The surface covered by the binder comprised the largely hydrophobic N-terminal helix of the target, a WG repeat-containing protein, and an adjoining, more polar patch of loops and strands. The starting design, a 74-residue minibinder, laid two helices along this surface. All structures and binding outcomes described here were predicted by computation, and none was measured.

Target sequence: MLGDMKKLRLYITALVLALAASFTAQAQVLRDANYNAIGRINGNGVVRDAEGHSIGSFDDDGTVRDKAGNVLGRIARLEIFDKDGERIGYINSDGNVRDGESHPMGAVNLSDGKVTDARHNTLGYARGIRVDWIACYYLFRFFDR

Starting binder sequence: SFLSEEEEKRVMRRILRALLRIARKRLRDLQEEVERARKGGASASQKELIAAIKKNIAFVKALIAIAKFLLRQV

A model of the two together, with the target as the first chain:
Amino acid sequence: MLGDMKKLRLYITALVLALAASFTAQAQVLRDANYNAIGRINGNGVVRDAEGHSIGSFDDDGTVRDKAGNVLGRIARLEIFDKDGERIGYINSDGNVRDGESHPMGAVNLSDGKVTDARHNTLGYARGIRVDWIACYYLFRFFDR
Amino acid sequence: SFLSEEEEKRVMRRILRALLRIARKRLRDLQEEVERARKGGASASQKELIAAIKKNIAFVKALIAIAKFLLRQV
């Protein structure tokens, strides 16, 4: 009786954890507007193209680099800076993104990972990735080409 | 305690029903995702994505079956 209730609690706890694992699967994948896999950003900040080649990184100190190690820019909190240290935009806590003059640039939908430009065109989808990294990829276009 | 067990079973049923709702929605979302991915290109990266989504679908289907079984036990 008490042992049966403990087993049921354990099974339900395991189901919760297992279901949560389903939501973290395929995290890190960058998708275009047609849902093609176009790249990946792993948890340590390495950015890869669709073929798995490194194209750059987000360093722990907020520096953004290309594959050769050249500085592309910097992230400080939710502010984005270019390679010359000029603020080129920022990200609001609701996922809206603005440029250095506070004009709308686009948005990251925090619930489904949909990324849109300022005219509401879909640029792509990214789930389970830091919102500042998503913005750098799709809106600030640090890794274009 | 008898009263504690009855109340605990009611909570467990509510949790299991909520898990089923979430898991069924997750399954539908994954099925839509695989459909979108199949309409994309045919790169090796896209094939890996499709395979990963299919594995996740099978995983969620198994979780739904387990949750339904546990709901019958409670």

Each design was a single edit of the current lead, the best binder up to that point, which was initially the starting design.

## Design 1: I22->H

With the current lead as the baseline, I22->H left predicted affinity about unchanged. In binder helix 1, I22 had rested against target L19 and F23, whereas histidine only grazed that leucine. Binder R26 gained contact with target L19, which may have offset the loss. The edit was not kept.

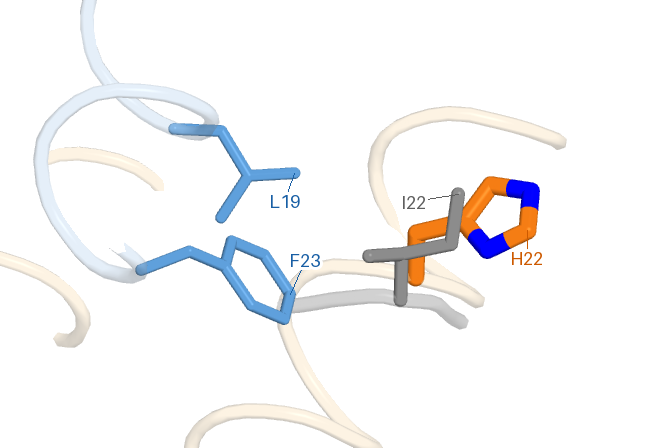
I22->H beside target L19 and F23, with the old side chain in gray, the new one in orange and target residues in blue. Throughout, dashed lines are the polar contacts of just the one model drawn; the text counts only contacts that most of the models share.

## Design 2: G40->T

For the G40->T variant, predicted affinity stayed level with the current lead. Glycine, at the end of helix 1, had skimmed target N36; threonine made similarly faint contact with target A33, N34, Y35 and Y125. Binder Q46 gained a hydrogen bond to the backbone of target N34 without evident benefit, and glycine was retained.

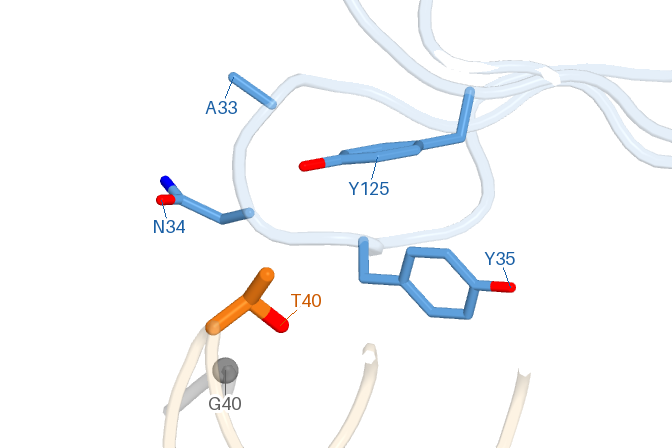
G40->T near target A33, N34, Y35 and Y125, with the old binder superposed on the new pose.

## Design 3: V74->Y

As a variant of the current lead, V74->Y was predicted to be an equally effective binder. The C-terminal valine had lain against target L8. Tyrosine kept that contact and reached target D4, while binder M12 lost contact with target M5. The longer reach brought no net advantage, and the edit was set aside.

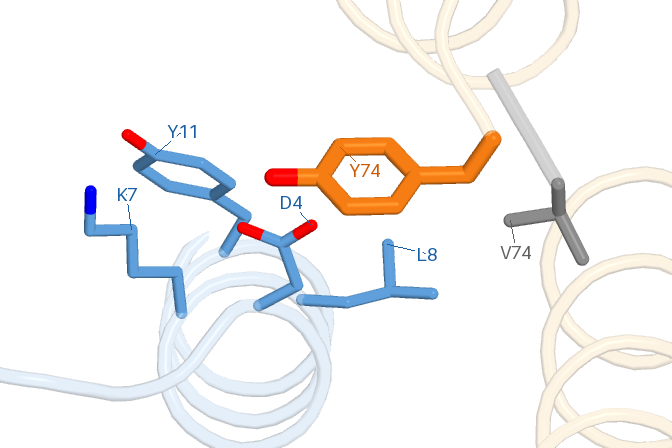
V74->Y with target D4, K7, L8 and Y11.

## Design 4: K9->W

The computed affinity of K9->W, set against the current lead, came out even. Lysine, early in helix 1, had contacted target M5, and tryptophan covered both M5 and L8. Contacts of binder E5 with target M5 and binder M12 with target R9 disappeared, suggesting that packing was merely redistributed. Lysine was retained.

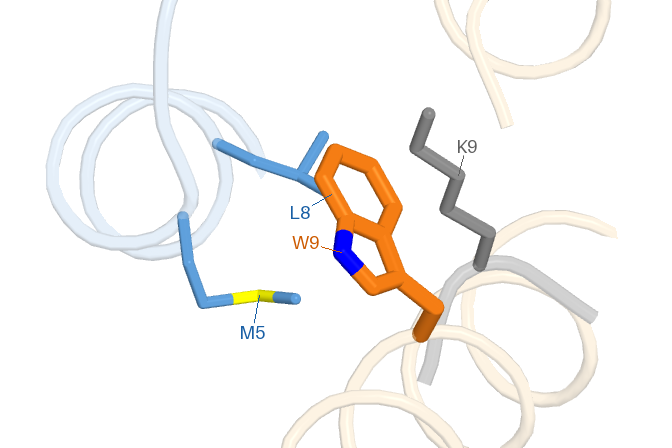
K9->W with target M5 and L8.

## Design 5: I15->A

The binder with I15->A was a predicted hit comparable to the current lead. In helix 1, I15 had only brushed target I12, and alanine made no consistent target contact. Binder E5 also parted from target M5. The isoleucine appeared to contribute little to the interface, but the edit was not carried forward.

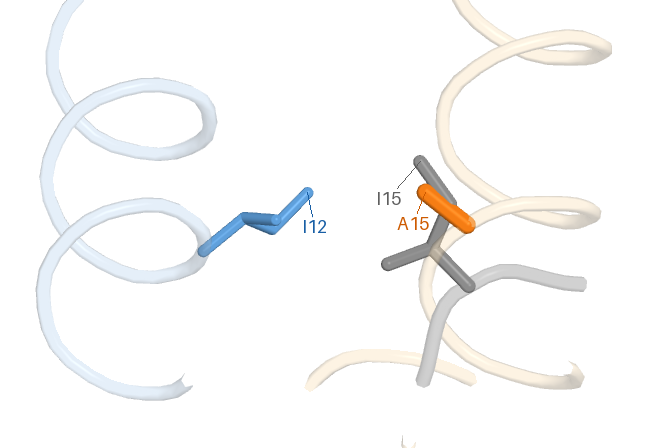
I15->A beside target I12.

## Design 6: V74->M

Relative to the current lead, V74->M kept modelled affinity at baseline. Methionine met target L8 as valine had, and binder M12 lost contact with target M5. Exchanging one nonpolar side chain for another at the terminus seemed to matter little, and valine remained.

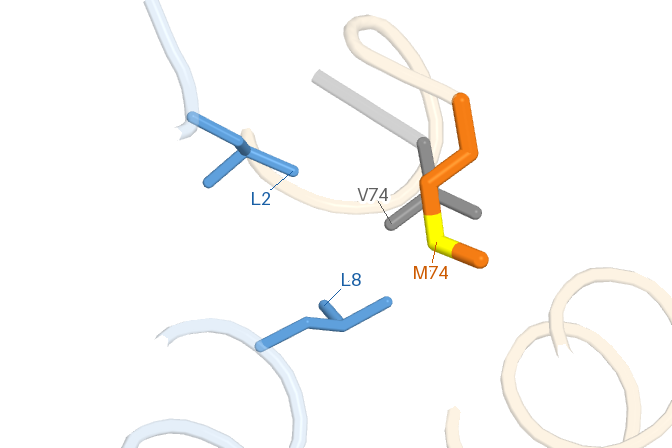
V74->M with target L2 and L8.

## Design 7: Q46->L

For the Q46->L variant, predicted affinity rose relative to the current lead. Glutamine, near the start of helix 2, had contacted target N36, whereas leucine settled against the neighbouring Y35, whose aromatic ring offers a suitable surface for a nonpolar side chain. Binder E33 also gained a salt bridge with target R127, and binder R36 gained packing against target D112. The benefit may therefore have reflected a better fit across the whole loop patch. This design became the current lead.

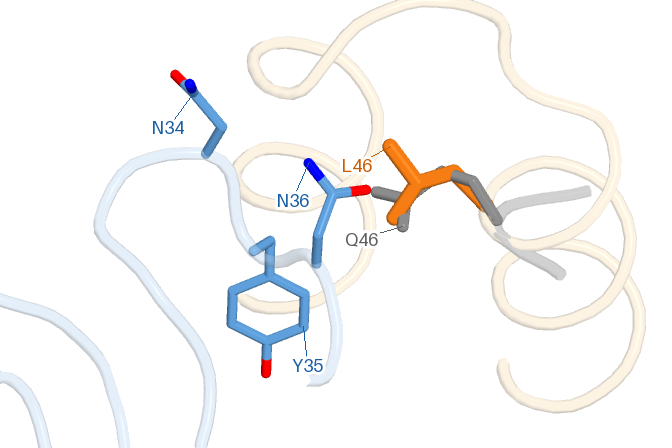
Q46->L near target N34, Y35 and N36, with the old binder superposed on the new pose.

## Design 8: R36->N

As a variant of the current lead, R36->N was a weaker predicted binder. Arginine, late in helix 1, had lain against target Y35, D112 and Y125 and formed a salt bridge with D112. The short, neutral asparagine retained only a glancing contact with Y35. Binder R26 also lost a hydrogen bond to target S22, and binder E33 its salt bridge to target R127; a like-charge approach between R26 and R127 disappeared as well. Arginine's reach and charge probably both mattered, and it was retained.

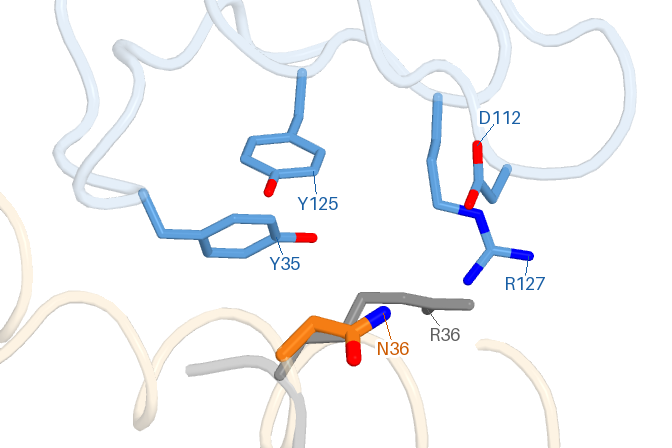
R36->N with target Y35, D112, Y125 and R127.

## Design 9: E33->D

The modelled affinity of E33->D, set against the current lead, came out ahead. At this helix 1 position, both acids contacted and hydrogen-bonded to target Y35 and formed a salt bridge with target R127. The differences lay nearby: binder D29 gained packing against R127, binder E32 formed a salt bridge with it, and binder R36 hydrogen-bonded to the backbone of target D112. Aspartate, shorter by a methylene, plausibly let the helix sit closer to these loops. The new lead carried E33->D/Q46->L.

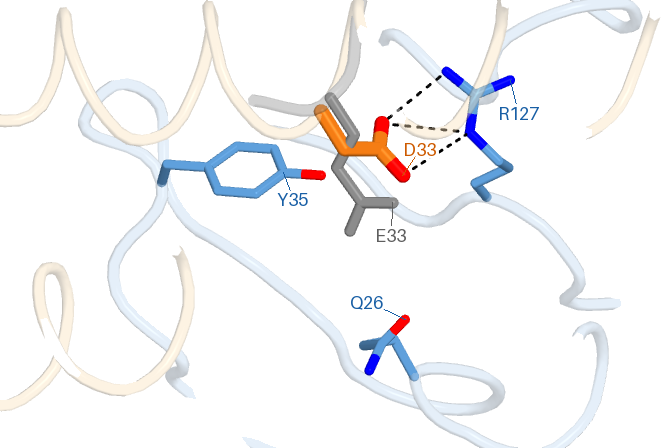
E33->D with target Q26, Y35 and R127.

## Design 10: R26->K

The binder with R26->K was a weaker predicted hit than the current lead. From helix 1, arginine had hydrogen-bonded to the backbone and side chain of target S22 and leaned on target F23. Lysine kept only the F23 contact, and binder N56 lost its packing and side-chain hydrogen bond with S22. Because the charge was conserved, the result pointed to a need for arginine's branched hydrogen-bonding group. The edit was discarded.

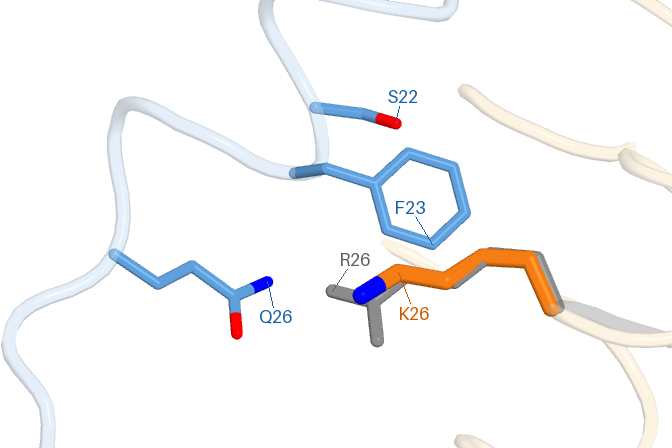
R26->K with target S22, F23 and Q26.

## Design 11: V74->Y

With the current lead, now E33->D/Q46->L, as the baseline, V74->Y left expected affinity about the same. Tyrosine again added target D4 to valine's contact with target L8. Meanwhile, binder M12 parted from target M5, binder L19 parted from target L15, and binder E32 lost its salt bridge to target R127. The edit was again set aside.

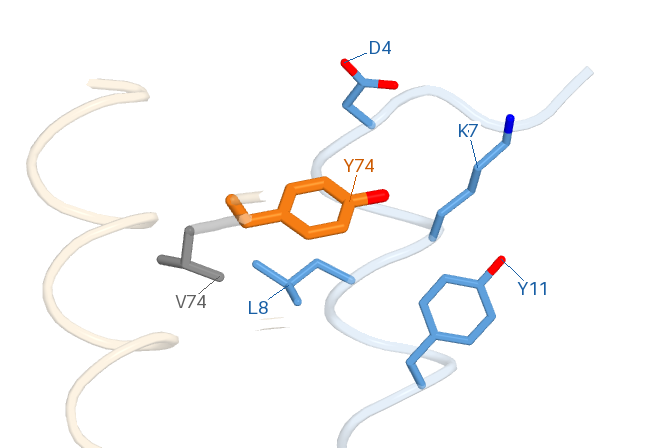
V74->Y beside target D4, K7, L8 and Y11.

## Design 12: E32->Q

For the E32->Q variant, computed affinity rose above that of the current lead. The helix 1 glutamate had formed a salt bridge with target R127 but also lay close to the like-charged target D112. Glutamine, whose neutral amide can both donate and accept, hydrogen-bonded to each. Relief of the repulsion, together with these bonds, probably outweighed the lost salt bridge. Binder D33 also gained packing against R127, while binder L19 lost contact with target L15. The current lead became E32->Q/E33->D/Q46->L.

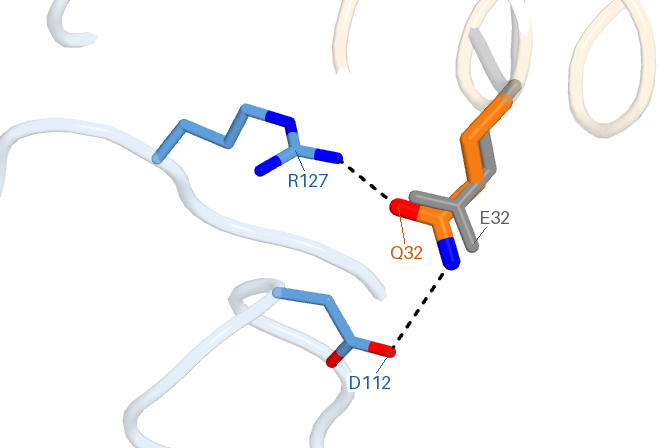
E32->Q with target D112 and R127.

## Design 13: M12->A

As a variant of the current lead, M12->A was predicted to bind about equally well. In helix 1, methionine had spanned target M5, L8, R9 and I12, whereas alanine reached only L8. Binder L70 also lost contact with target L15. Tolerance of these losses suggested that M12 contributed less than its broad footprint implied. The edit was not adopted.

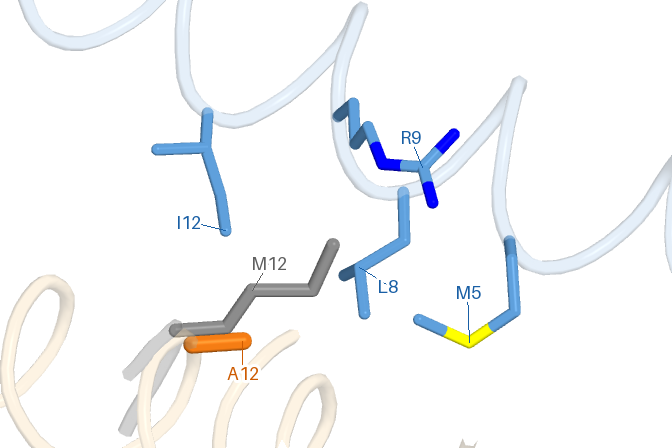
M12->A with target M5, L8, R9 and I12.

## Design 14: D33->R

The predicted affinity of D33->R came out far behind that of the current lead. Aspartate had engaged target Y35 and R127; arginine instead contacted target G43, and the binder shifted on the target. Binder D29 lost its hold on R127, and binder R26 lost a hydrogen bond to target S22. New contacts, from binder R36 to target D60 and R130 and from binder L19 to target L15, did not compensate. A long, positive side chain facing R127 was the likely cause of the displacement, and aspartate was retained.

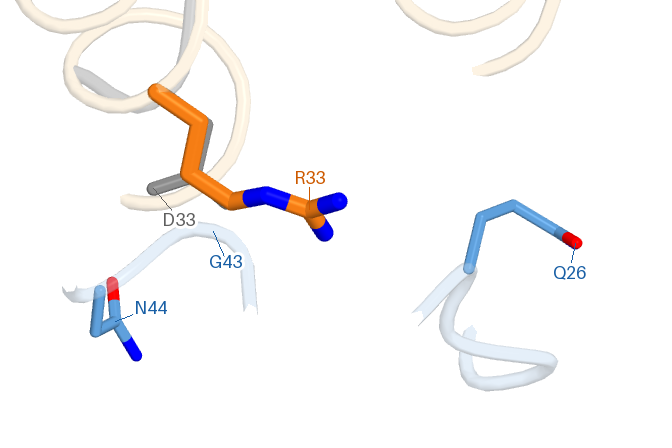
D33->R near target Q26, G43 and N44, with the old binder superposed on the new pose.

## Design 15: L63->F

The binder with L63->F was a far weaker predicted hit than the current lead. In helix 2, leucine had nestled against target L15, A18 and L19, and phenylalanine kept the leucine contacts but lost A18. This small change in contacts did not explain the size of the drop, although the rigid ring may have fitted poorly against the target helix. The edit was discarded.

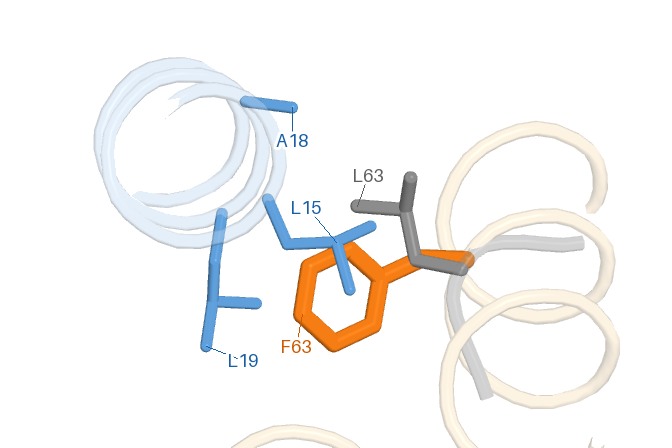
L63->F with target L15, A18 and L19.

## Design 16: L70->M

Against the current lead, L70->M held modelled affinity at baseline. Both side chains, late in helix 2, rested on target Y11 and L15, consistent with a site that accepts either of these similarly sized hydrophobic residues. Leucine was retained.

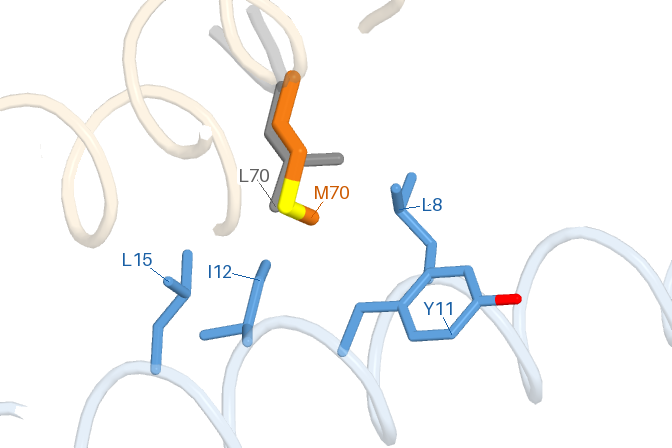
L70->M with target L8, Y11, I12 and L15.

## Final design

The best design overall was E32->Q/E33->D/Q46->L, reached in design 12. It was predicted to bind far better than the starting design, and its interface was modelled with confidence.

Final binder sequence: SFLSEEEEKRVMRRILRALLRIARKRLRDLQQDVERARKGGASASLKELIAAIKKNIAFVKALIAIAKFLLRQV

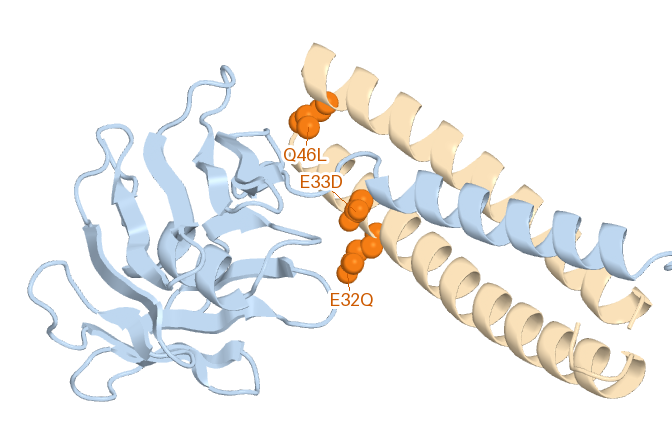
The whole final complex, with the target in pale blue, the binder in pale orange and the side chains changed by E32->Q/E33->D/Q46->L as orange spheres.

## What the target wants from a binder

All the predicted gains arose at the patch formed by target Y35, D112 and R127. There the predictions favored a short acid at binder position 33 for Y35 and R127, a neutral amide at 32 between the opposite charges of D112 and R127, arginine at 36 to reach D112, and leucine at 46 against Y35.

Along the target helix, they favored arginine at binder position 26, which shared target S22 with binder N56, and leucine at 63 against target L15, A18 and L19. N56 and several hydrophobic contact residues, including binder L16, F59 and I66, were never varied, so their importance remained untested. The edits tried at binder positions 9, 12, 15, 22, 40, 70 and 74 made little predicted difference, even when they added or removed contacts.

The predictions argued most strongly against arginine at binder position 33 and phenylalanine at 63. They also disfavored lysine at 26, asparagine at 36, and glutamate at 32, where its charge lay beside that of target D112.